Substitutions in a minibinder against a Sigma-70 family RNA polymerase sigma factor

The target is a Sigma-70 family RNA polymerase sigma factor from a Deltaproteobacteria bacterium.

Target sequence: MRRERIVLDKTLRSLRKGRRDPAFREALEELHATCYRYLLQQLLPRLDQEAQVVVGEFFLDFLRRKRYLEIPREEEAARRWFFKEVAHFVLDRLRICAS

Starting binder sequence: NPELSEEGRRINRLIFRIILYVYETGYEDEFERVLRRMLRGKPSAREILEILERFLEEIRRRN

This is the structural model for those sequences.
């Protein structure tokens, strides 16, 4: 738990610096894996293949609109921002409450 | 602590690879349409892998 938060904070910091940061690609890959694991844990068993596709849509949009530049500087705010953004995106697309 | 199936890990890795590729080559809109079509069709993991692999091969062939 504590180690995972430290890794996430470093990941979000690297992404906030933008594409020129040498750790950007690795940070993006790490965030993608972390996001899927947490969402799967929260939405299991309903979301398997569909969740993977929606997470893909989120990250495509994240890159296209350069949303990594919107990551707050403060670590706790950055974590809250990210999980709120992905949760809203995924739940809206999957309409879990409507099903 | 749930873990991805082997097929799930392959899907996850392949989507990420394609995202990076289309972002650099300018095919983001085309990939977005593929992802949305797949979500509407509710495909199996095998079908997802086939669609993703065909898409990646097609884009690589164009470049």
């Amino acid at each position: 738990m504590r180690r995972e938060r430290i890794v996430l904070d470093k990941t979000l910091r690297s992404l906030r610096k933008g594409r020129r940061d040498p750790a950007f690609r690795e940070a993006l890959e790490e965030l993608h894996a972390t996001c899927y694991r947490y969402l799967l844990q929260q939405l299991l068993p309903r979301l398997d293949q569909e969740a993977q596709v929606v997470v893909g849509e989120f990250f495509l949009d994240f890159l296209r609109r350069k949303r990594y530049l919107e990551i707050p500087r403060e670590e706790e705010a950055a974590r809250r921002w990210f999980f709120k953004e992905v949760a809203h995106f995924v739940l809206d697309r999957l309409r879990i409450c409507a099903s | 602590n749930p873990e991805l199936s082997e097929e799930g890990r392959r899907i996850n890795r392949l989507i990420f690879r394609i995202i990076l590729y289309v972002y650099e080559t300018g095919y983001e809109d085309e990939f977005e349409r593929v992802l949305r079509r797949m979500l509407r069709g509710k495909p199996s993991a095998r079908e997802i892998l086939e669609i993703l692999e065909r898409f990646l091969e097609e884009i690589r062939r164009r470049n």

The structures and the shifts in binding described here all come from computation; none has been measured in a laboratory.

What happens if the starting binder takes L20->E/M38->N, one change in helix 1 and one in helix 2? The modelled interaction gets much weaker, and the starting design remains the running best. L20 had lain against the target's R25, while M38 only grazed V53. The variant has no reliable modelled placement, so its new contacts can't be read. Both substitutions swap a greasy side chain for a polar one, which may be the trouble, but their shares can't be separated.

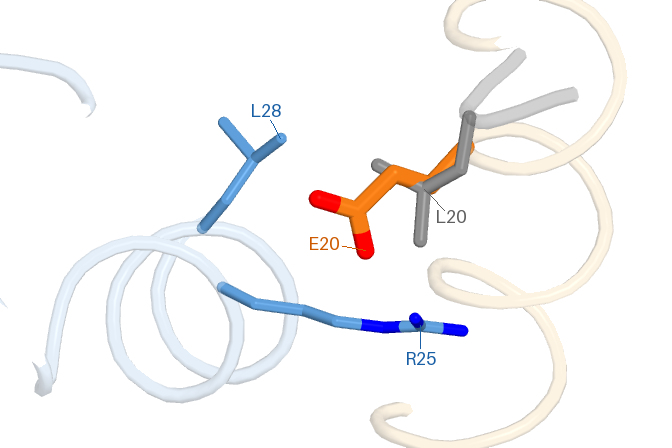
Close-up of L20->E laid onto the earlier design's pose, with the old side chain gray, the new one orange and the target's R25 and L28 blue. In every panel, a dashed line is a polar contact in that particular model; some don't hold up in repeat predictions, and the text doesn't count them.

Can the loop before helix 1 carry P2->E/L4->Y? The variant comes out behind in the prediction, so neither change is kept. P2 had rested on the target's Q41 and L4 on Y36. E2 finds no lasting partner, and Y4 shifts to L40, while the backbone of G8 now hydrogen-bonds to Y36. Tyrosine is bulkier than leucine and may fit less well here, though E2 could equally be responsible.

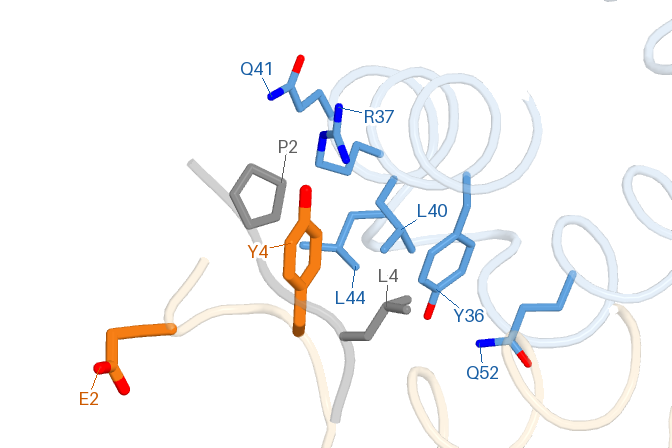
Close-up of L4->Y/P2->E beside the target's Y36, R37, L40, Q41, L44 and Q52.

What does V22->M do in helix 1, where V22 lightly touches the target's L60? On its own, this substitution is predicted to weaken binding, and V22 stays. Both side chains are greasy, and the old contact was slight. With no dependable pose for the variant, the contacts don't explain the loss.

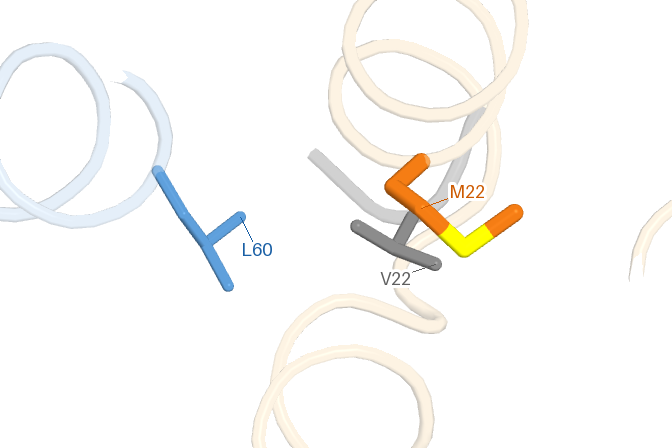
Close-up of V22->M beside the target's L60.

How does the binder respond to N12->L/R36->Y, in helices 1 and 2? The modelled interface deteriorates badly, and the running best is unchanged. N12 had hydrogen-bonded to the target's H32. R36 had bonded to E57 through its backbone, with its positive charge near that of R93. The variant's pose is too uncertain to show what replaces these contacts. Leucine's side chain can't hydrogen-bond, a plausible part of the cost, but R36->Y may contribute too.

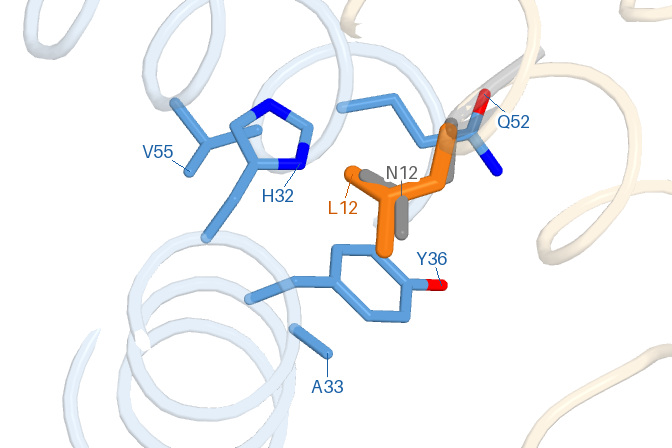
Close-up of N12->L beside the target's H32, A33, Y36, Q52 and V55.

What if position 36 becomes glutamine instead, together with a loop change, as P2->S/R36->Q? The modelled interaction is essentially unchanged, so the running best keeps P2 and R36. S2 loses the contact with the target's Q41, and A45 in helix 3 no longer rests on Q49. Q36 keeps the backbone hydrogen bond to E57 and, being neutral, removes the like charge near R93. That relief may offset the lost contacts.

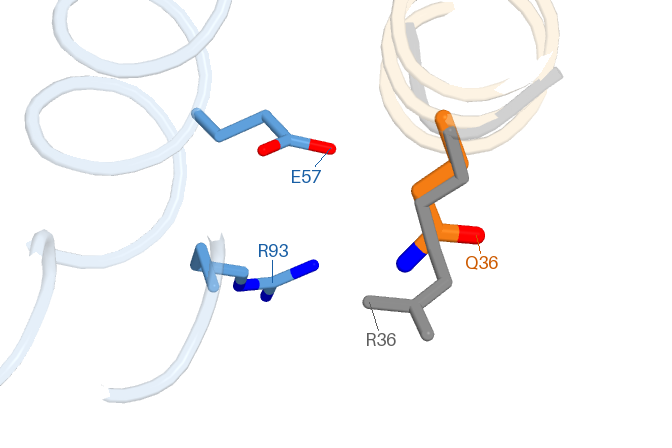
Close-up of R36->Q beside the target's E57 and R93.

Does F16->Y, a single added hydroxyl in helix 1, make a difference? It does: the variant comes out behind in the prediction, and F16 stays. The phenylalanine had sat against the target's L28, E29 and H32. No trustworthy pose shows where Y16 goes, but a polar hydroxyl may be unwelcome where the plain ring fitted.

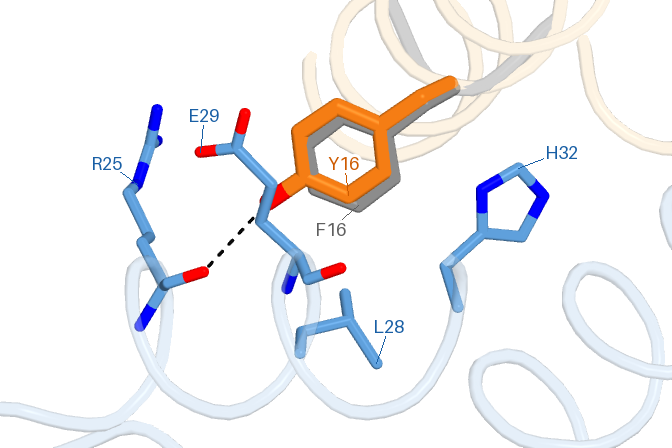
Close-up of F16->Y beside the target's R25, L28, E29 and H32.

What does E32->W do in helix 2? This substitution is predicted to weaken binding, so E32 is retained. The glutamate had done two jobs, lying against the target's L60 and forming a salt bridge with R64. Tryptophan is large and aromatic but carries no charge to pair with R64, a likely reason for the loss. The model is not sure enough of the variant to show its own contacts.

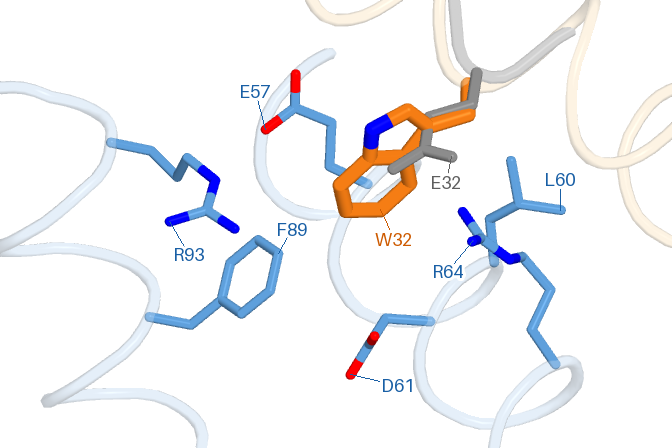
Close-up of E32->W beside the target's E57, L60, D61, R64, F89 and R93.

Would an acid at position 32 be enough if it were shorter, as in I11->Q/E32->D? The modelled interface deteriorates sharply, and the running best does not change. I11, in helix 1, had rested on the target's Q52, while E32 had met L60 and R64. Aspartate keeps the negative charge but has less reach, and glutamine gives up isoleucine's greasy surface. Either could matter; the pair can't be split, and the variant's pose is unreliable.

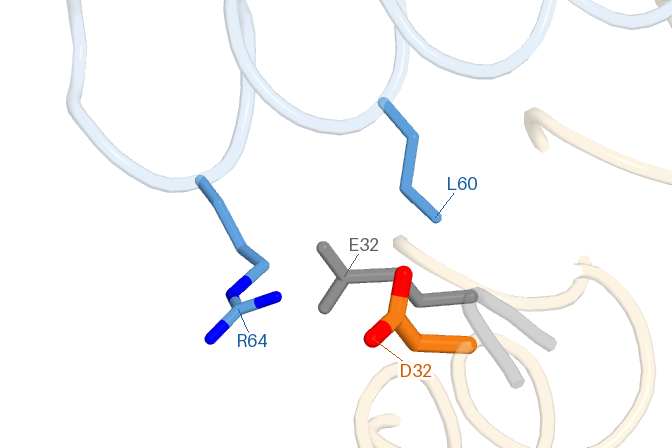
Close-up of E32->D laid onto the earlier design's pose, beside the target's L60 and R64.

What follows from R9->F, near the start of helix 1? The prediction barely moves, and R9 stays in the running best. R9 had only brushed the target's Q52, and F9 makes no lasting contact. Elsewhere, K42 gains a salt bridge with E50, while G8 loses its backbone hydrogen bond to Q52. This gain and loss may roughly cancel.

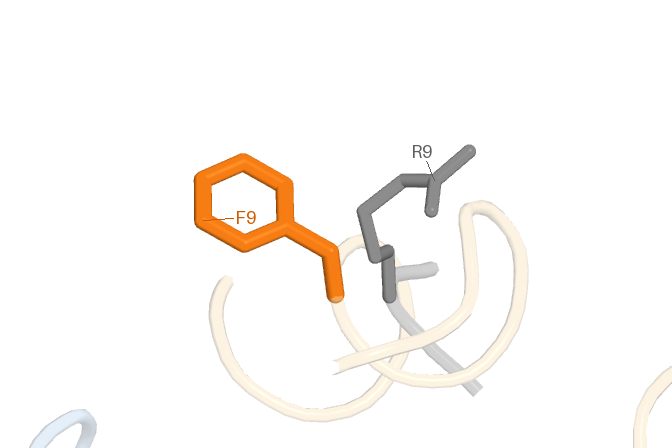
Close-up of R9->F, with no target residue close enough to be drawn.

How does Y23->D in helix 1 fare, trading a large ring for a small acid? The variant comes out ahead in the prediction and becomes the running best. Y23 had hydrogen-bonded to the target's R19 and lain against both R19 and L63. D23 keeps the contact with L63 and forms a salt bridge with R19. Placing a negative charge by a positive one plausibly outweighs the lost ring.

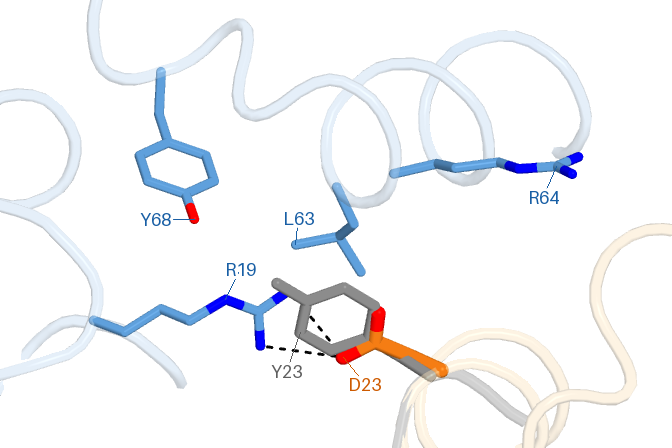
Close-up of Y23->D beside the target's R19, L63, R64 and Y68.

With D23 in place, does P2->K change anything in the loop? The modelled interaction stays about as strong as before, so P2 is kept. Proline had rested on the target's Q41, and the lysine merely skims it. A contact this modest may contribute little to the predicted binding.

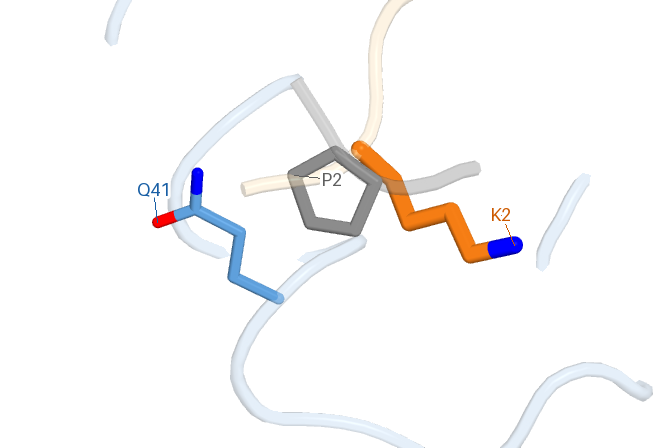
Close-up of P2->K beside the target's Q41.

What does G8->F/K42->Y do, filling a bare position in helix 1 and changing the loop before helix 3? The modelled interface deteriorates, and neither substitution is carried forward. F8 reaches the target's Y36, L47 and Q52 and keeps the backbone hydrogen bond to Q52, and N12 gains a hydrogen bond to Q52. Against that, Y42 loses K42's salt bridge with E50, L4 leaves Y36, L35 leaves G56, and R36 loses its backbone bond to E57. Phenylalanine's bulk may disturb its neighbors, but the lost lysine charge is an equally fair suspect.

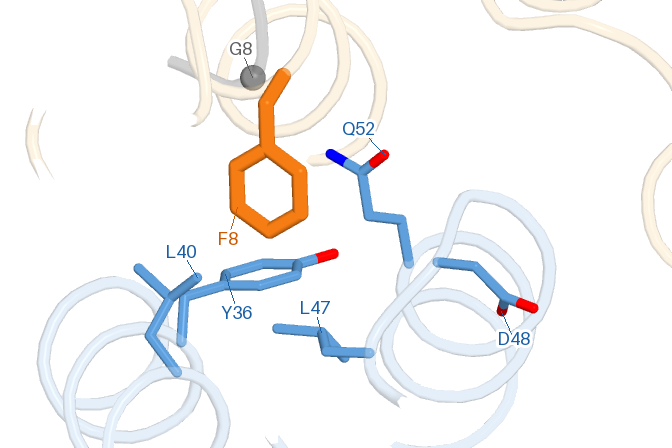
Close-up of G8->F beside the target's Y36, L40, L47, D48 and Q52.

And G8->L/R36->K, with a smaller greasy side chain at position 8? The modelled interaction gets much stronger, and both substitutions join the running best. L8 lies against the target's D48 and Q49, though the backbone bond from G8 to Q52 goes. K36 forms a salt bridge with E57 in place of R36's backbone bond. I15 and M38 now meet V53 and I19 meets F59, while L35 leaves G56. Added greasy contact and a new charge pair both fit the gain, but their shares are unknown.

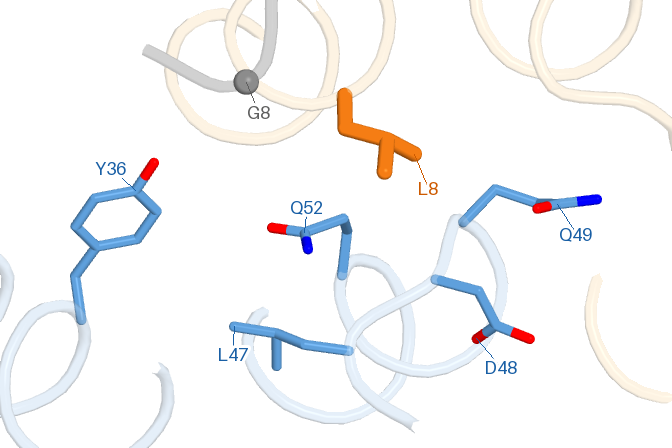
Close-up of G8->L beside the target's Y36, L47, D48, Q49 and Q52.

Can helix 1 take a larger side chain at position 20 while helix 2 changes too, as L20->F/D29->P? The variant falls far behind in the prediction, and the running best stands. F20 touches more than L20 did, meeting the target's L28 and E29 as well as R25. But D29's salt bridge with R64 is gone, as are I15's contact with V53 and K36's salt bridge with E57. Proline has no charge to offer R64, which may account for part of the loss.

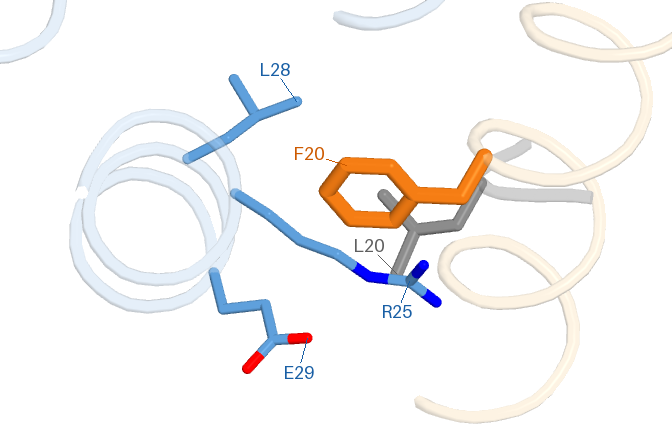
Close-up of L20->F beside the target's R25, L28 and E29.

What do R9->D/E24->L do at two places along helix 1? Together they are predicted to weaken binding severely, so R9 and E24 remain. D9 gains a hydrogen bond to the target's Y36, and K42's side chain gains one to the backbone of C97. L24, however, can't replace E24's salt bridge with R25, and K36 loses its own with E57. The missing charge at position 24 is a reasonable suspect, with D9 not excluded.

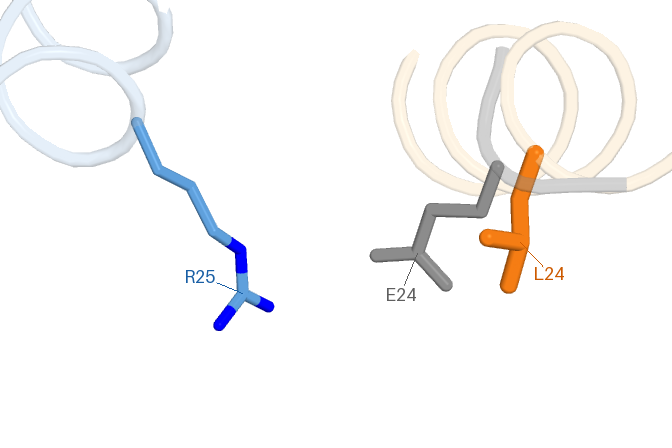
Close-up of E24->L beside the target's R25.

Is a little trimming tolerated, as in I11->V/A45->G, in helices 1 and 3? The modelled interaction gets weaker, and both residues stay as they were. V11 only skims the target's Q52, where I11 had rested firmly; G45 touches Q49 as faintly as A45 did. N12 gains contact with Q52, but M38 loses V53. Valine is smaller than isoleucine, which may explain the thinner contact, though the glycine came with it.

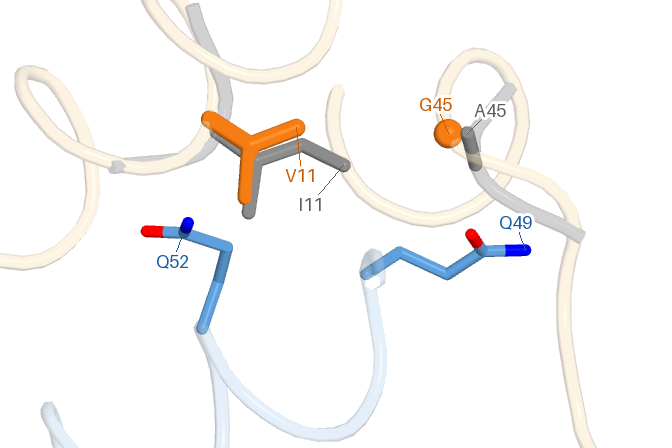
Close-up of I11->V/A45->G beside the target's Q49 and Q52.

What does R9->K/N12->S do, again in helix 1? The modelled interface improves, and both substitutions are carried forward. K9 has no lasting contact, where R9 had only grazed the target's Y36. N12 had lain against Y36 and hydrogen-bonded to Q52; S12 stays against Y36 and hydrogen-bonds to it instead. L8 now also reaches Q52. The smaller polar serine may suit this spot, but the step doesn't isolate it from K9.

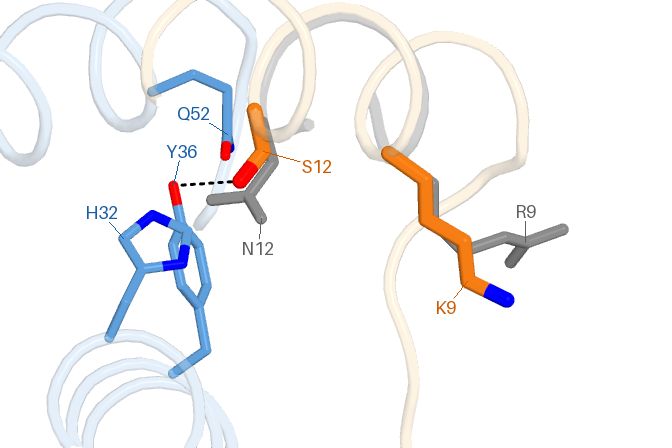
Close-up of N12->S/R9->K beside the target's H32, Y36 and Q52.

What if the loop takes E3->D/L4->G? The variant comes out behind in the prediction, so E3 and L4 are kept. L4 had lain against the target's Y36, L40 and L47, and G4 holds none of them. P2 also leaves L44, and S12 exchanges its hydrogen bond to Y36 for one to Q52. Glycine has no side chain to fill the space, a likely cause, although E3->D changed too.

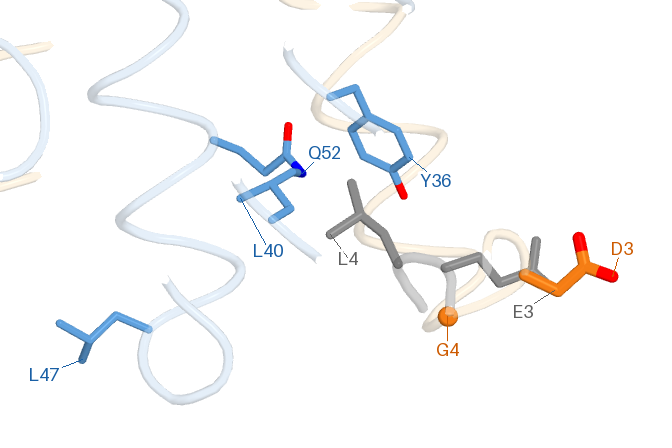
Close-up of L4->G/E3->D beside the target's Y36, L40, L47 and Q52.

The best design overall therefore carries G8->L, R9->K, N12->S, Y23->D and R36->K, and is predicted to bind far more strongly than the start.

Final binder sequence: NPELSEELKRISRLIFRIILYVDETGYEDEFERVLKRMLRGKPSAREILEILERFLEEIRRRN

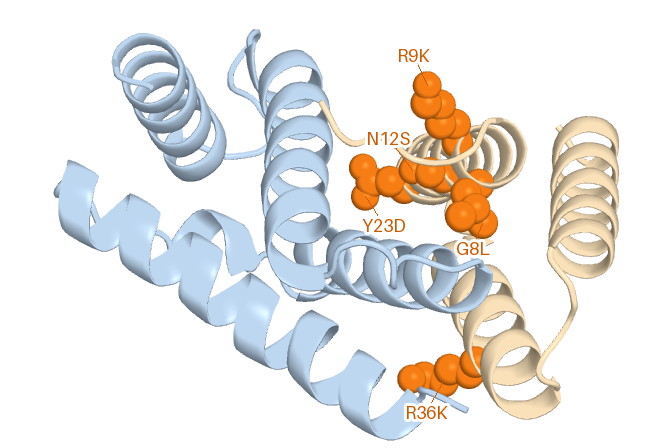
The whole final complex, with the target pale blue, the binder pale orange and the side chains that differ from the start shown as orange spheres.

What does this target want from a binder? The predictions favor a greasy core flanked by well-placed charges. In the core, F16 serves best as a plain phenylalanine, and V22 is better left as valine; each was tested alone. L4, I11 and L20 also look best unchanged, though every alternative there came with a second substitution. Leucine at position 8 belongs to the most favorable pair, while phenylalanine there appeared in a losing one.

Around that core, the target's arginines call for acids. D23 facing R19 is the clearest gain, because it was tested alone. E32 facing R64 should keep both its charge and its length, although the evidence on length is shared with I11->Q. E24 facing R25 and D29 facing R64 probably matter too, each seen only in a pair. Lysine at position 36 suits the target's E57, and a small polar residue at position 12 can bond to Y36; both came with partners.

Positions 2 and 9 look fairly forgiving, since P2->K and R9->F each changed little alone, though an acid at either appeared only in a losing pair. The things to avoid are uncharged replacements for the paired acids, polar groups in the greasy core, and the assumption that a bigger side chain with more contacts will always improve the predicted binding.